Scientist: The target is the J domain of the co-chaperone protein HscB homolog from Neisseria meningitidis serogroup C / serotype 2a.

Target sequence: QYFTLFRIEPAFDIDTENLEQTYRALAARFHPDKFASASAFEQKQAVMMSSTINDAYRTLKNPIDRAAYLLKT

Starting nanobody, numbered sequentially: EVQLVESGGGLVQPGGSLRLSCAASGRIVLILNMAWYRQAPGKGRELVAGIILGRPPSYADSVKGRFTISRDNAKNTLYLQMNSLRPEDTAVYYCVAFALVRPRGTGLLGEAFDYWGQGTLVTVSS

Predicted starting complex, target first:
Amino acid sequence: QYFTLFRIEPAFDIDTENLEQTYRALAARFHPDKFASASAFEQKQAVMMSSTINDAYRTLKNPIDRAAYLLKT
Amino acid sequence: EVQLVESGGGLVQPGGSLRLSCAASGRIVLILNMAWYRQAPGKGRELVAGIILGRPPSYADSVKGRFTISRDNAKNTLYLQMNSLRPEDTAVYYCVAFALVRPRGTGLLGEAFDYWGQGTLVTVSS
């Protein structure tokens, strides 16, 4: 659930500063630098995790996309 | 606190099957990633299989076609079905979760942490 990922209650209007702060923390956790000594498989998992986080952030950052997502769920 | 409790390990002959379970409990808001790692004697830990929220399961090449990871979201339980077991699969298997947990009453935003189970031993021997 995208809203839950960022610790935001589902709503059309949201705290965008909290969204940004949470996004930066999650992105830092899965930054490639954290996985430089990991296996290729684990590095690939980290990339996929980053992609999931980025997709959620992009959807909730844009008010139109956020509204569409909220109505779908 | 999140607790991860593995079960289902044991001694099995080559070619046999085992099903591992990992029950997650605690102040969980959302589990973003769950995975199985294993550590064979004298070796480092290796990622075996994982499930990332919203994506299909992924597997290390060494277990593809033999192992199946699945998750029961209603029970917060992760499974690893291990078929066609080989002696090189002998290891302690660890359940791992990256989970967002409810804060402990501070003003801080909730945090996501890595949690590890205690491990369950799988021995594949004739």

All structures and binding effects discussed here are computed, not measured.

What does Arg55→Met do in the binder's CDR2?

Colleague: Predicted affinity falls. The arginine lies against target Met48, whereas the methionine variant cannot be placed reliably, so its contacts offer no explanation.

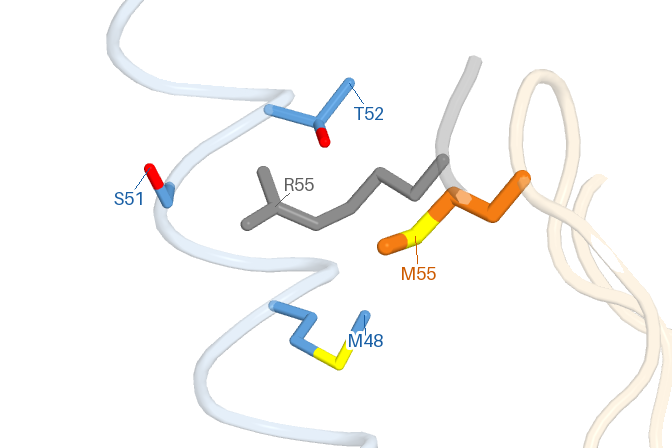
Arg55→Met, with the old side chain gray, the new one orange, and target Met48, Ser51 and Thr52 blue. Here and below, any dashes link polar atoms that lie close in one sampled model; the text follows the consensus of the predictions, so the two can differ.

Scientist: And Leu30→His, in CDR1?

Colleague: The calculation disfavors it. Leucine nestles against target Thr4 and Leu5. The more polar histidine may suit that patch less well, though no dependable binding mode emerges.

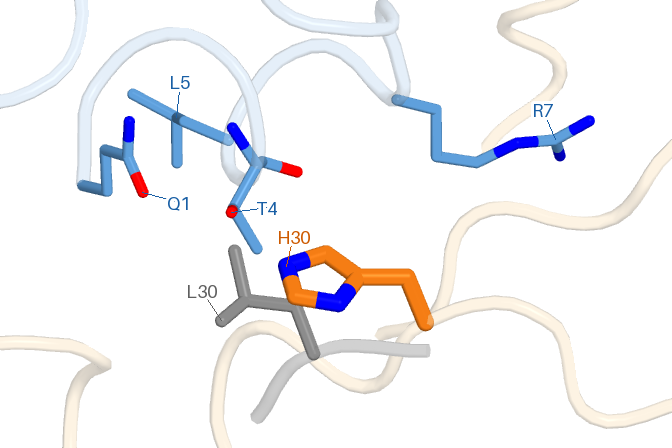
Leu30→His with target Gln1, Thr4, Leu5 and Arg7.

Scientist: What about Arg55→Thr?

Colleague: It is expected to be a weaker binder. Threonine may be too short to reach target Met48, but the variant's placement is uncertain.

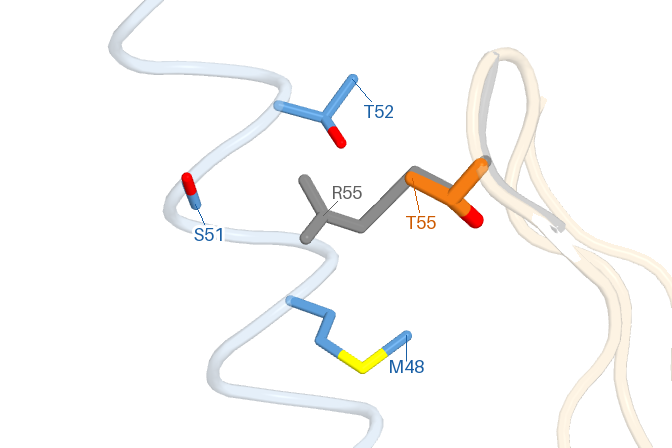
Arg55→Thr laid onto the earlier pose, with target Met48, Ser51 and Thr52.

Scientist: How does Phe98→Leu fare in CDR3?

Colleague: Predicted affinity falls. The ring rests against Leu26, Arg29 and Phe30 on a target helix. Leucine probably covers less of that surface, although there is no trustworthy pose to confirm it.

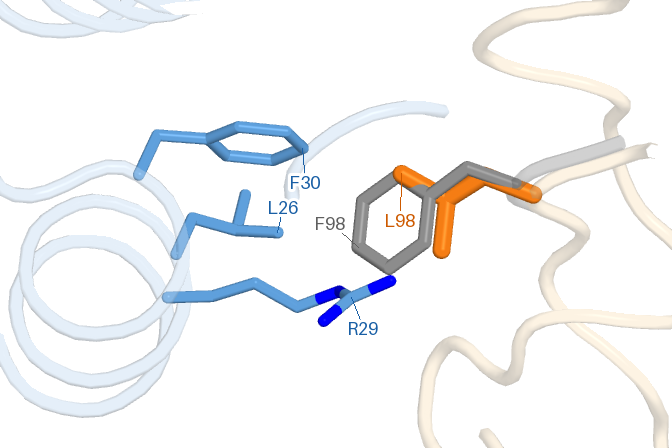
Phe98→Leu with target Leu26, Arg29 and Phe30.

Scientist: And Phe113→Asn, in the same loop?

Colleague: It is favored by the calculation and replaces the starting design as the incumbent, the best so far. Neither residue touches the target consistently, so contacts do not explain the gain.

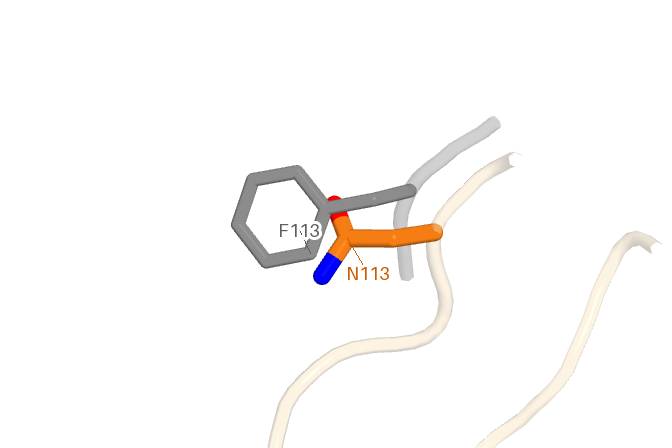
Phe113→Asn, with no target residue close enough to draw.

Scientist: On that background, what does Gly50→Glu do in CDR2?

Colleague: Predicted affinity falls sharply. Glycine only grazes target Gln45, and the glutamate variant has no reliable pose. There may be too little room for a long, charged side chain.

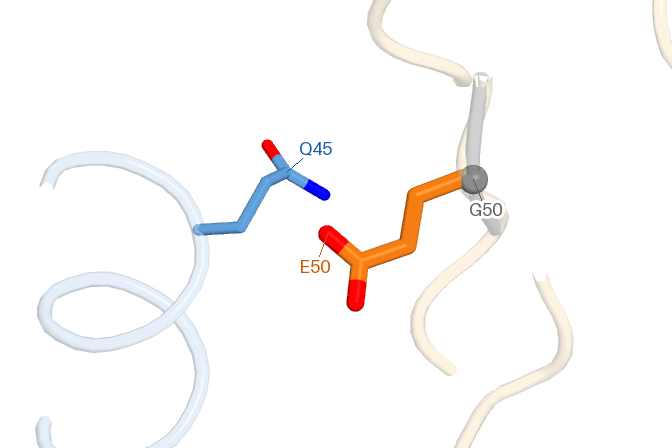
Gly50→Glu laid onto the earlier pose, with target Gln45.

Scientist: And the opposite charge, Gly50→Lys?

Colleague: It is strongly disfavored by the calculation, again without a dependable placement. Since both charges fare badly, bulk or charge burial near target Gln45 seems a likelier cause than the sign of the charge.

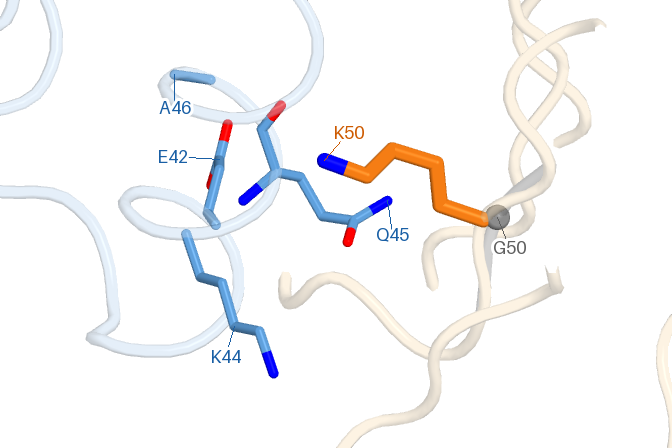
Gly50→Lys laid onto the earlier pose, with target Glu42, Lys44, Gln45 and Ala46.

Scientist: The next step is Asn33→Tyr, in CDR1. What happens?

Colleague: Predicted affinity rises, and Tyr33 joins the incumbent. Asparagine only brushes target Met49, while tyrosine packs against it. Aromatic rings pair well with methionine, which plausibly outweighs the contact lost between binder Ile52 and target Gln45.

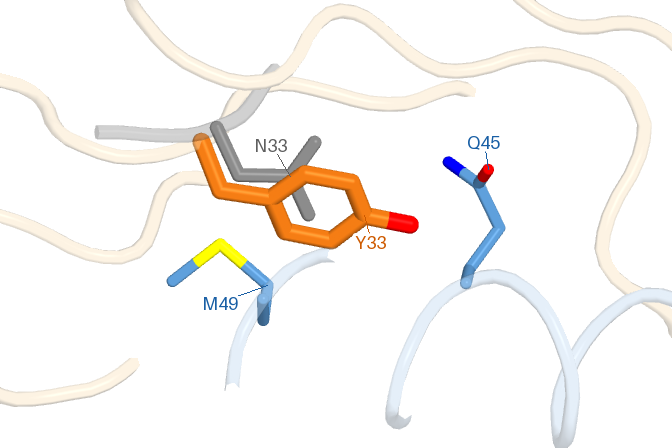
Asn33→Tyr with target Gln45 and Met49.

Scientist: What about Glu111→Asp, in CDR3?

Colleague: Predicted affinity is about the same, so the incumbent stays. Glutamate hardly meets target Arg7, whereas aspartate forms a salt bridge with it. The cost of stripping water from both charges may cancel the attraction.

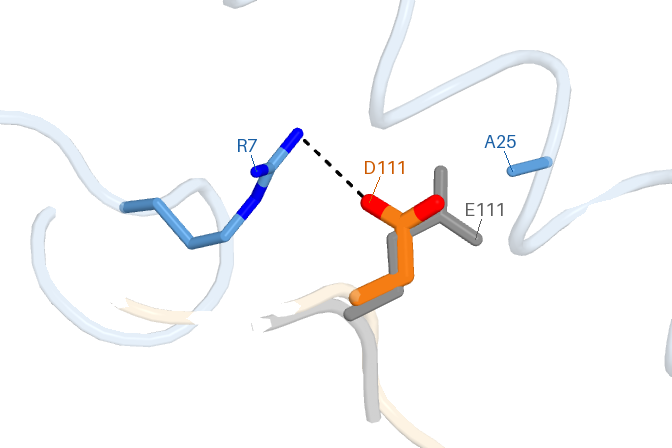
Glu111→Asp with target Arg7 and Ala25.

Scientist: And Leu30→Asp?

Colleague: That is expected to be a much weaker binder. The pose moves, and aspartate lies against target Arg7 in a salt bridge, replacing leucine's packing on target Thr4 and Leu5. Binder Arg55 loses a hydrogen bond to target Ser51, and binder Leu109 leaves Arg7. The new ion pair apparently cannot repay those losses.

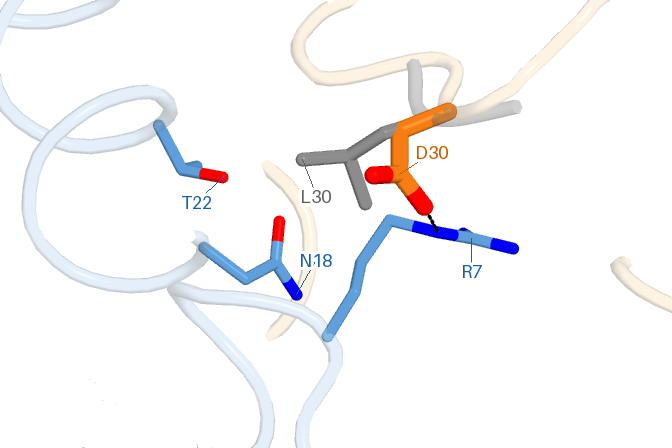
Leu30→Asp, the old binder laid onto the new pose, with target Arg7, Asn18 and Thr22.

Scientist: How does Arg55→Ser compare with the incumbent?

Colleague: Predicted affinity falls steeply. In the incumbent, arginine touches target Met48 and hydrogen-bonds to target Ser51 and Thr52; serine scarcely reaches Thr52. The binder shifts, its Leu30 trading target Thr4 and Leu5 for Arg7, its Leu32 trading target Leu5 for Leu26, and its Tyr33 gaining target Phe30. These replacements seem insufficient.

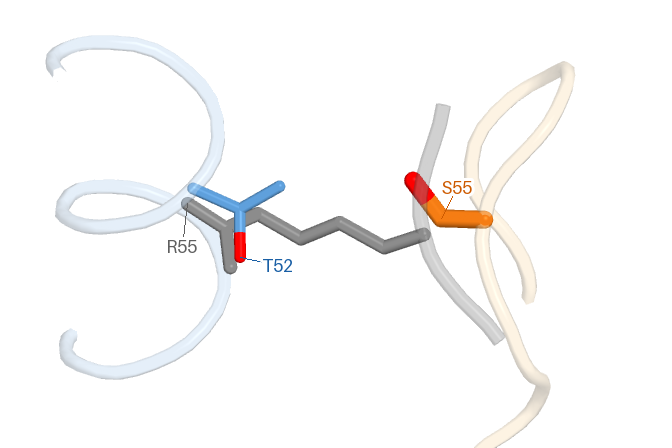
Arg55→Ser, the old binder laid onto the new pose, with target Thr52.

Scientist: And Arg55→Ile?

Colleague: The calculation rates it about level, and the incumbent keeps arginine. Isoleucine packs against target Leu5 and Thr52 in a shifted pose. Binder Leu30 and Leu32 again leave the target's Thr4 and Leu5 patch, reaching its Arg7 and Thr22 respectively, and binder Ile31 gains a backbone hydrogen bond to target Arg7. Isoleucine's hydrophobic packing may supply compensation that serine cannot. Hydrophobicity alone seems insufficient, given methionine's result on the starting design.

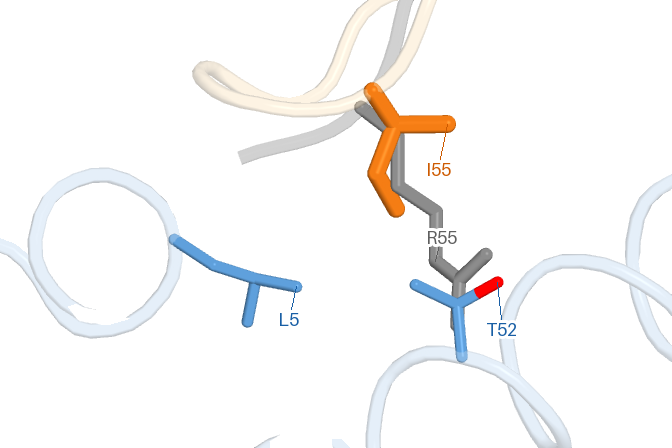
Arg55→Ile, the old binder laid onto the new pose, with target Leu5 and Thr52.

Scientist: What does Leu30→Ala do?

Colleague: The calculation strongly disfavors it. Alanine merely skims target Thr4 and misses Leu5, while binder Leu109 loses target Arg7. Together with histidine and aspartate, this suggests that the position needs both size and nonpolar character.

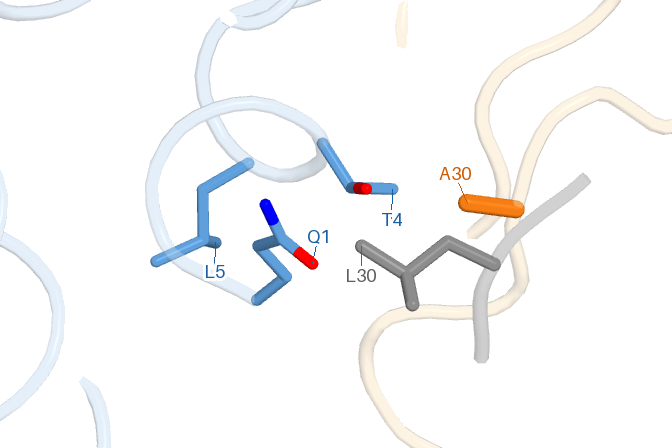
Leu30→Ala with target Gln1, Thr4 and Leu5.

Scientist: And the substitution Arg55→Asn?

Colleague: A much weaker binder is expected, with no credible pose. Asparagine can hydrogen-bond, but probably offers neither arginine's reach to target Ser51 and Thr52 nor isoleucine's alternative packing.

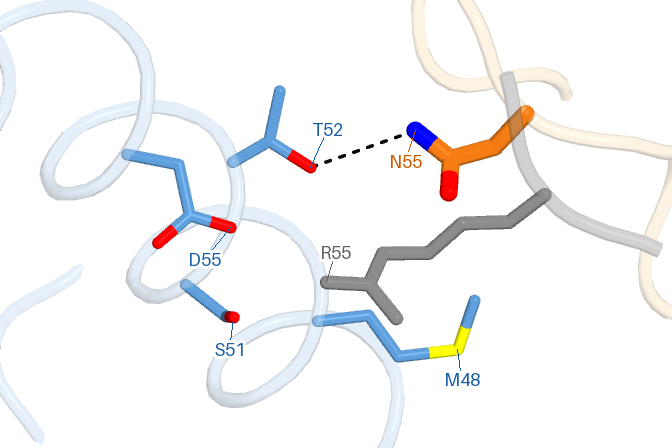
Arg55→Asn with target Met48, Ser51, Thr52 and Asp55.

Scientist: What about Ala112→Trp, in CDR3?

Colleague: Predicted affinity rises sharply, making this the incumbent. Alanine has no lasting contact, whereas tryptophan lies against target Leu5 and Leu26 and hydrogen-bonds to the Leu5 backbone. Its broad ring and NH donor appear to suit a hydrophobic patch with an available backbone carbonyl. Relative to the previous incumbent, binder Leu109 also gains target Ile8, and binder Gly110 gains a backbone hydrogen bond to target Arg7.

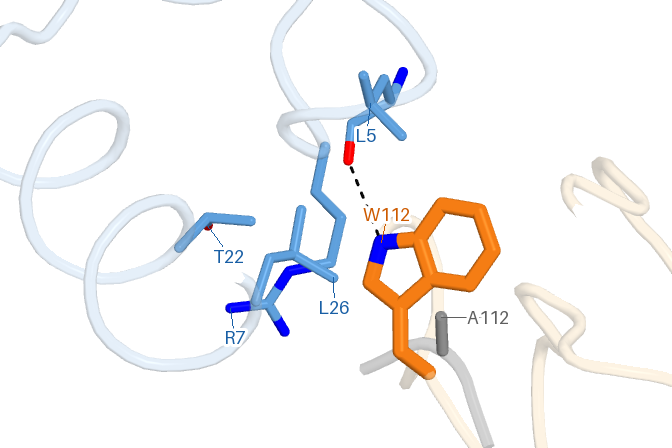
Ala112→Trp with target Leu5, Arg7, Thr22 and Leu26.

Scientist: How does nearby Leu109→Ile fare?

Colleague: Predicted affinity hardly changes, so leucine stays. It contacts Arg7 and Ile8 in a target loop, while isoleucine keeps only Arg7. The Ile8 contact therefore seems to contribute little.

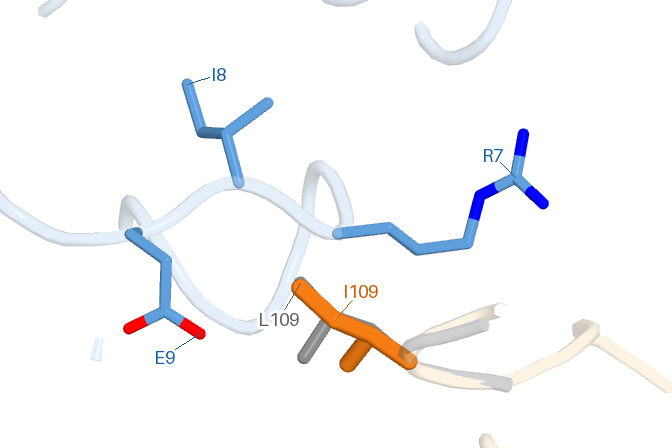
Leu109→Ile with target Arg7, Ile8 and Glu9.

Scientist: And Tyr59→Phe, in CDR2?

Colleague: The calculation has no real preference, and the incumbent stands. Either ring just grazes target Phe41, so the hydroxyl appears dispensable.

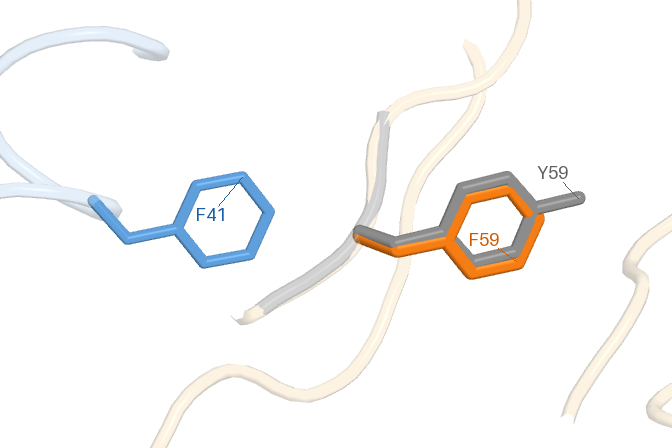
Tyr59→Phe with target Phe41.

Scientist: What happens with Gly110→Tyr, in CDR3?

Colleague: It is expected to bind about as well and is not carried forward. Tyrosine keeps the backbone hydrogen bond to target Arg7 and adds packing there, but binder Leu109 loses target Arg7 and Ile8. It looks like an even exchange.

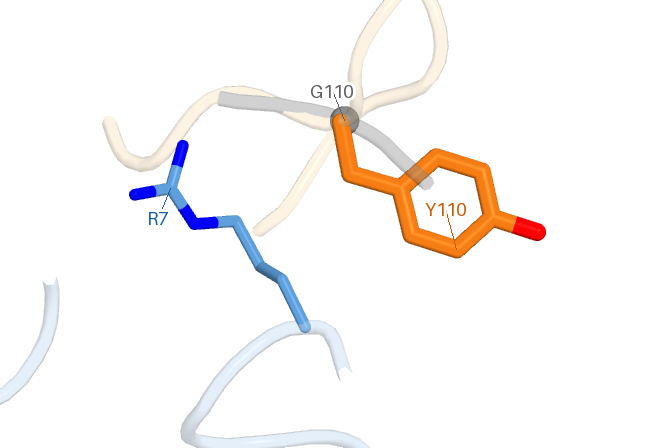
Gly110→Tyr with target Arg7.

Scientist: And Asp114→Arg, also in CDR3?

Colleague: Predicted affinity falls, so aspartate remains. Its salt bridge with target Arg29 gives way to a glancing contact between like charges, the probable cause. Binder Trp112 gains a backbone hydrogen bond to that same Arg29, while binder Leu109 loses target Ile8.

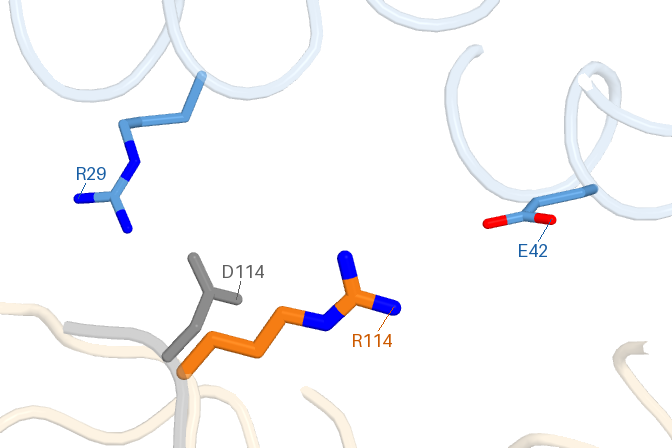
Asp114→Arg with target Arg29 and Glu42.

Scientist: Which design comes out best overall?

Colleague: The one carrying Asn33→Tyr/Ala112→Trp/Phe113→Asn. It is expected to be a much stronger binder than the start, and its interface is modelled with confidence.

Final sequence: EVQLVESGGGLVQPGGSLRLSCAASGRIVLILYMAWYRQAPGKGRELVAGIILGRPPSYADSVKGRFTISRDNAKNTLYLQMNSLRPEDTAVYYCVAFALVRPRGTGLLGEWNDYWGQGTLVTVSS

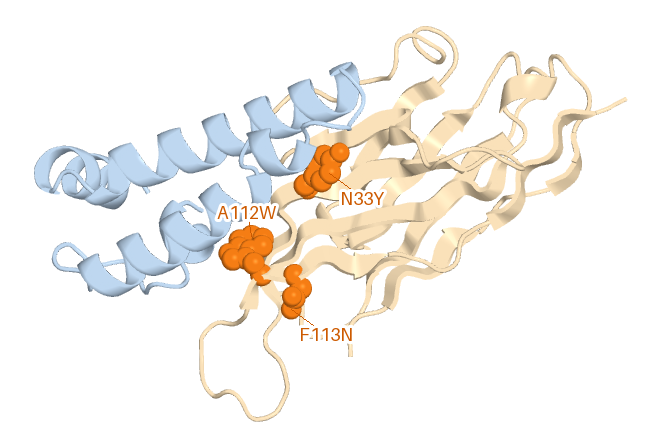
The final complex, target pale blue and binder pale orange, with side chains that differ from the start as orange spheres.

Scientist: So what does this target want from a binder?

Colleague: The predictions favor large nonpolar or aromatic side chains against its helices. Binder Trp112, the largest gain, covers target Leu5 and Leu26 and adds a hydrogen bond. Binder Phe98 covers target Leu26, Arg29 and Phe30, binder Tyr33 meets target Met49, and binder Leu30 sits on target Thr4. Around target Phe41, Glu42 and Gln45, binder Tyr37, Leu47, Ser58 and Ala60 also make contacts, though no step tests them.

Among polar residues, the calculation favors an acid at binder position 114, opposite target Arg29. It also favors the long binder Arg55, which in the final model reaches target Ser51 and Thr52 and forms a salt bridge with target Asp55. Of the replacements tried, only isoleucine matches it, in a different pose. Binder Asn113 is preferred to phenylalanine for reasons the contacts do not reveal.

The predictions argue against small or polar residues at binder position 30, short polar ones or methionine at 55, leucine at 98, long charged ones at 50 and a positive charge at 114. Extra side-chain contacts with target Arg7 bring no predicted gain in these steps, so they are not worth the loss of existing hydrophobic packing.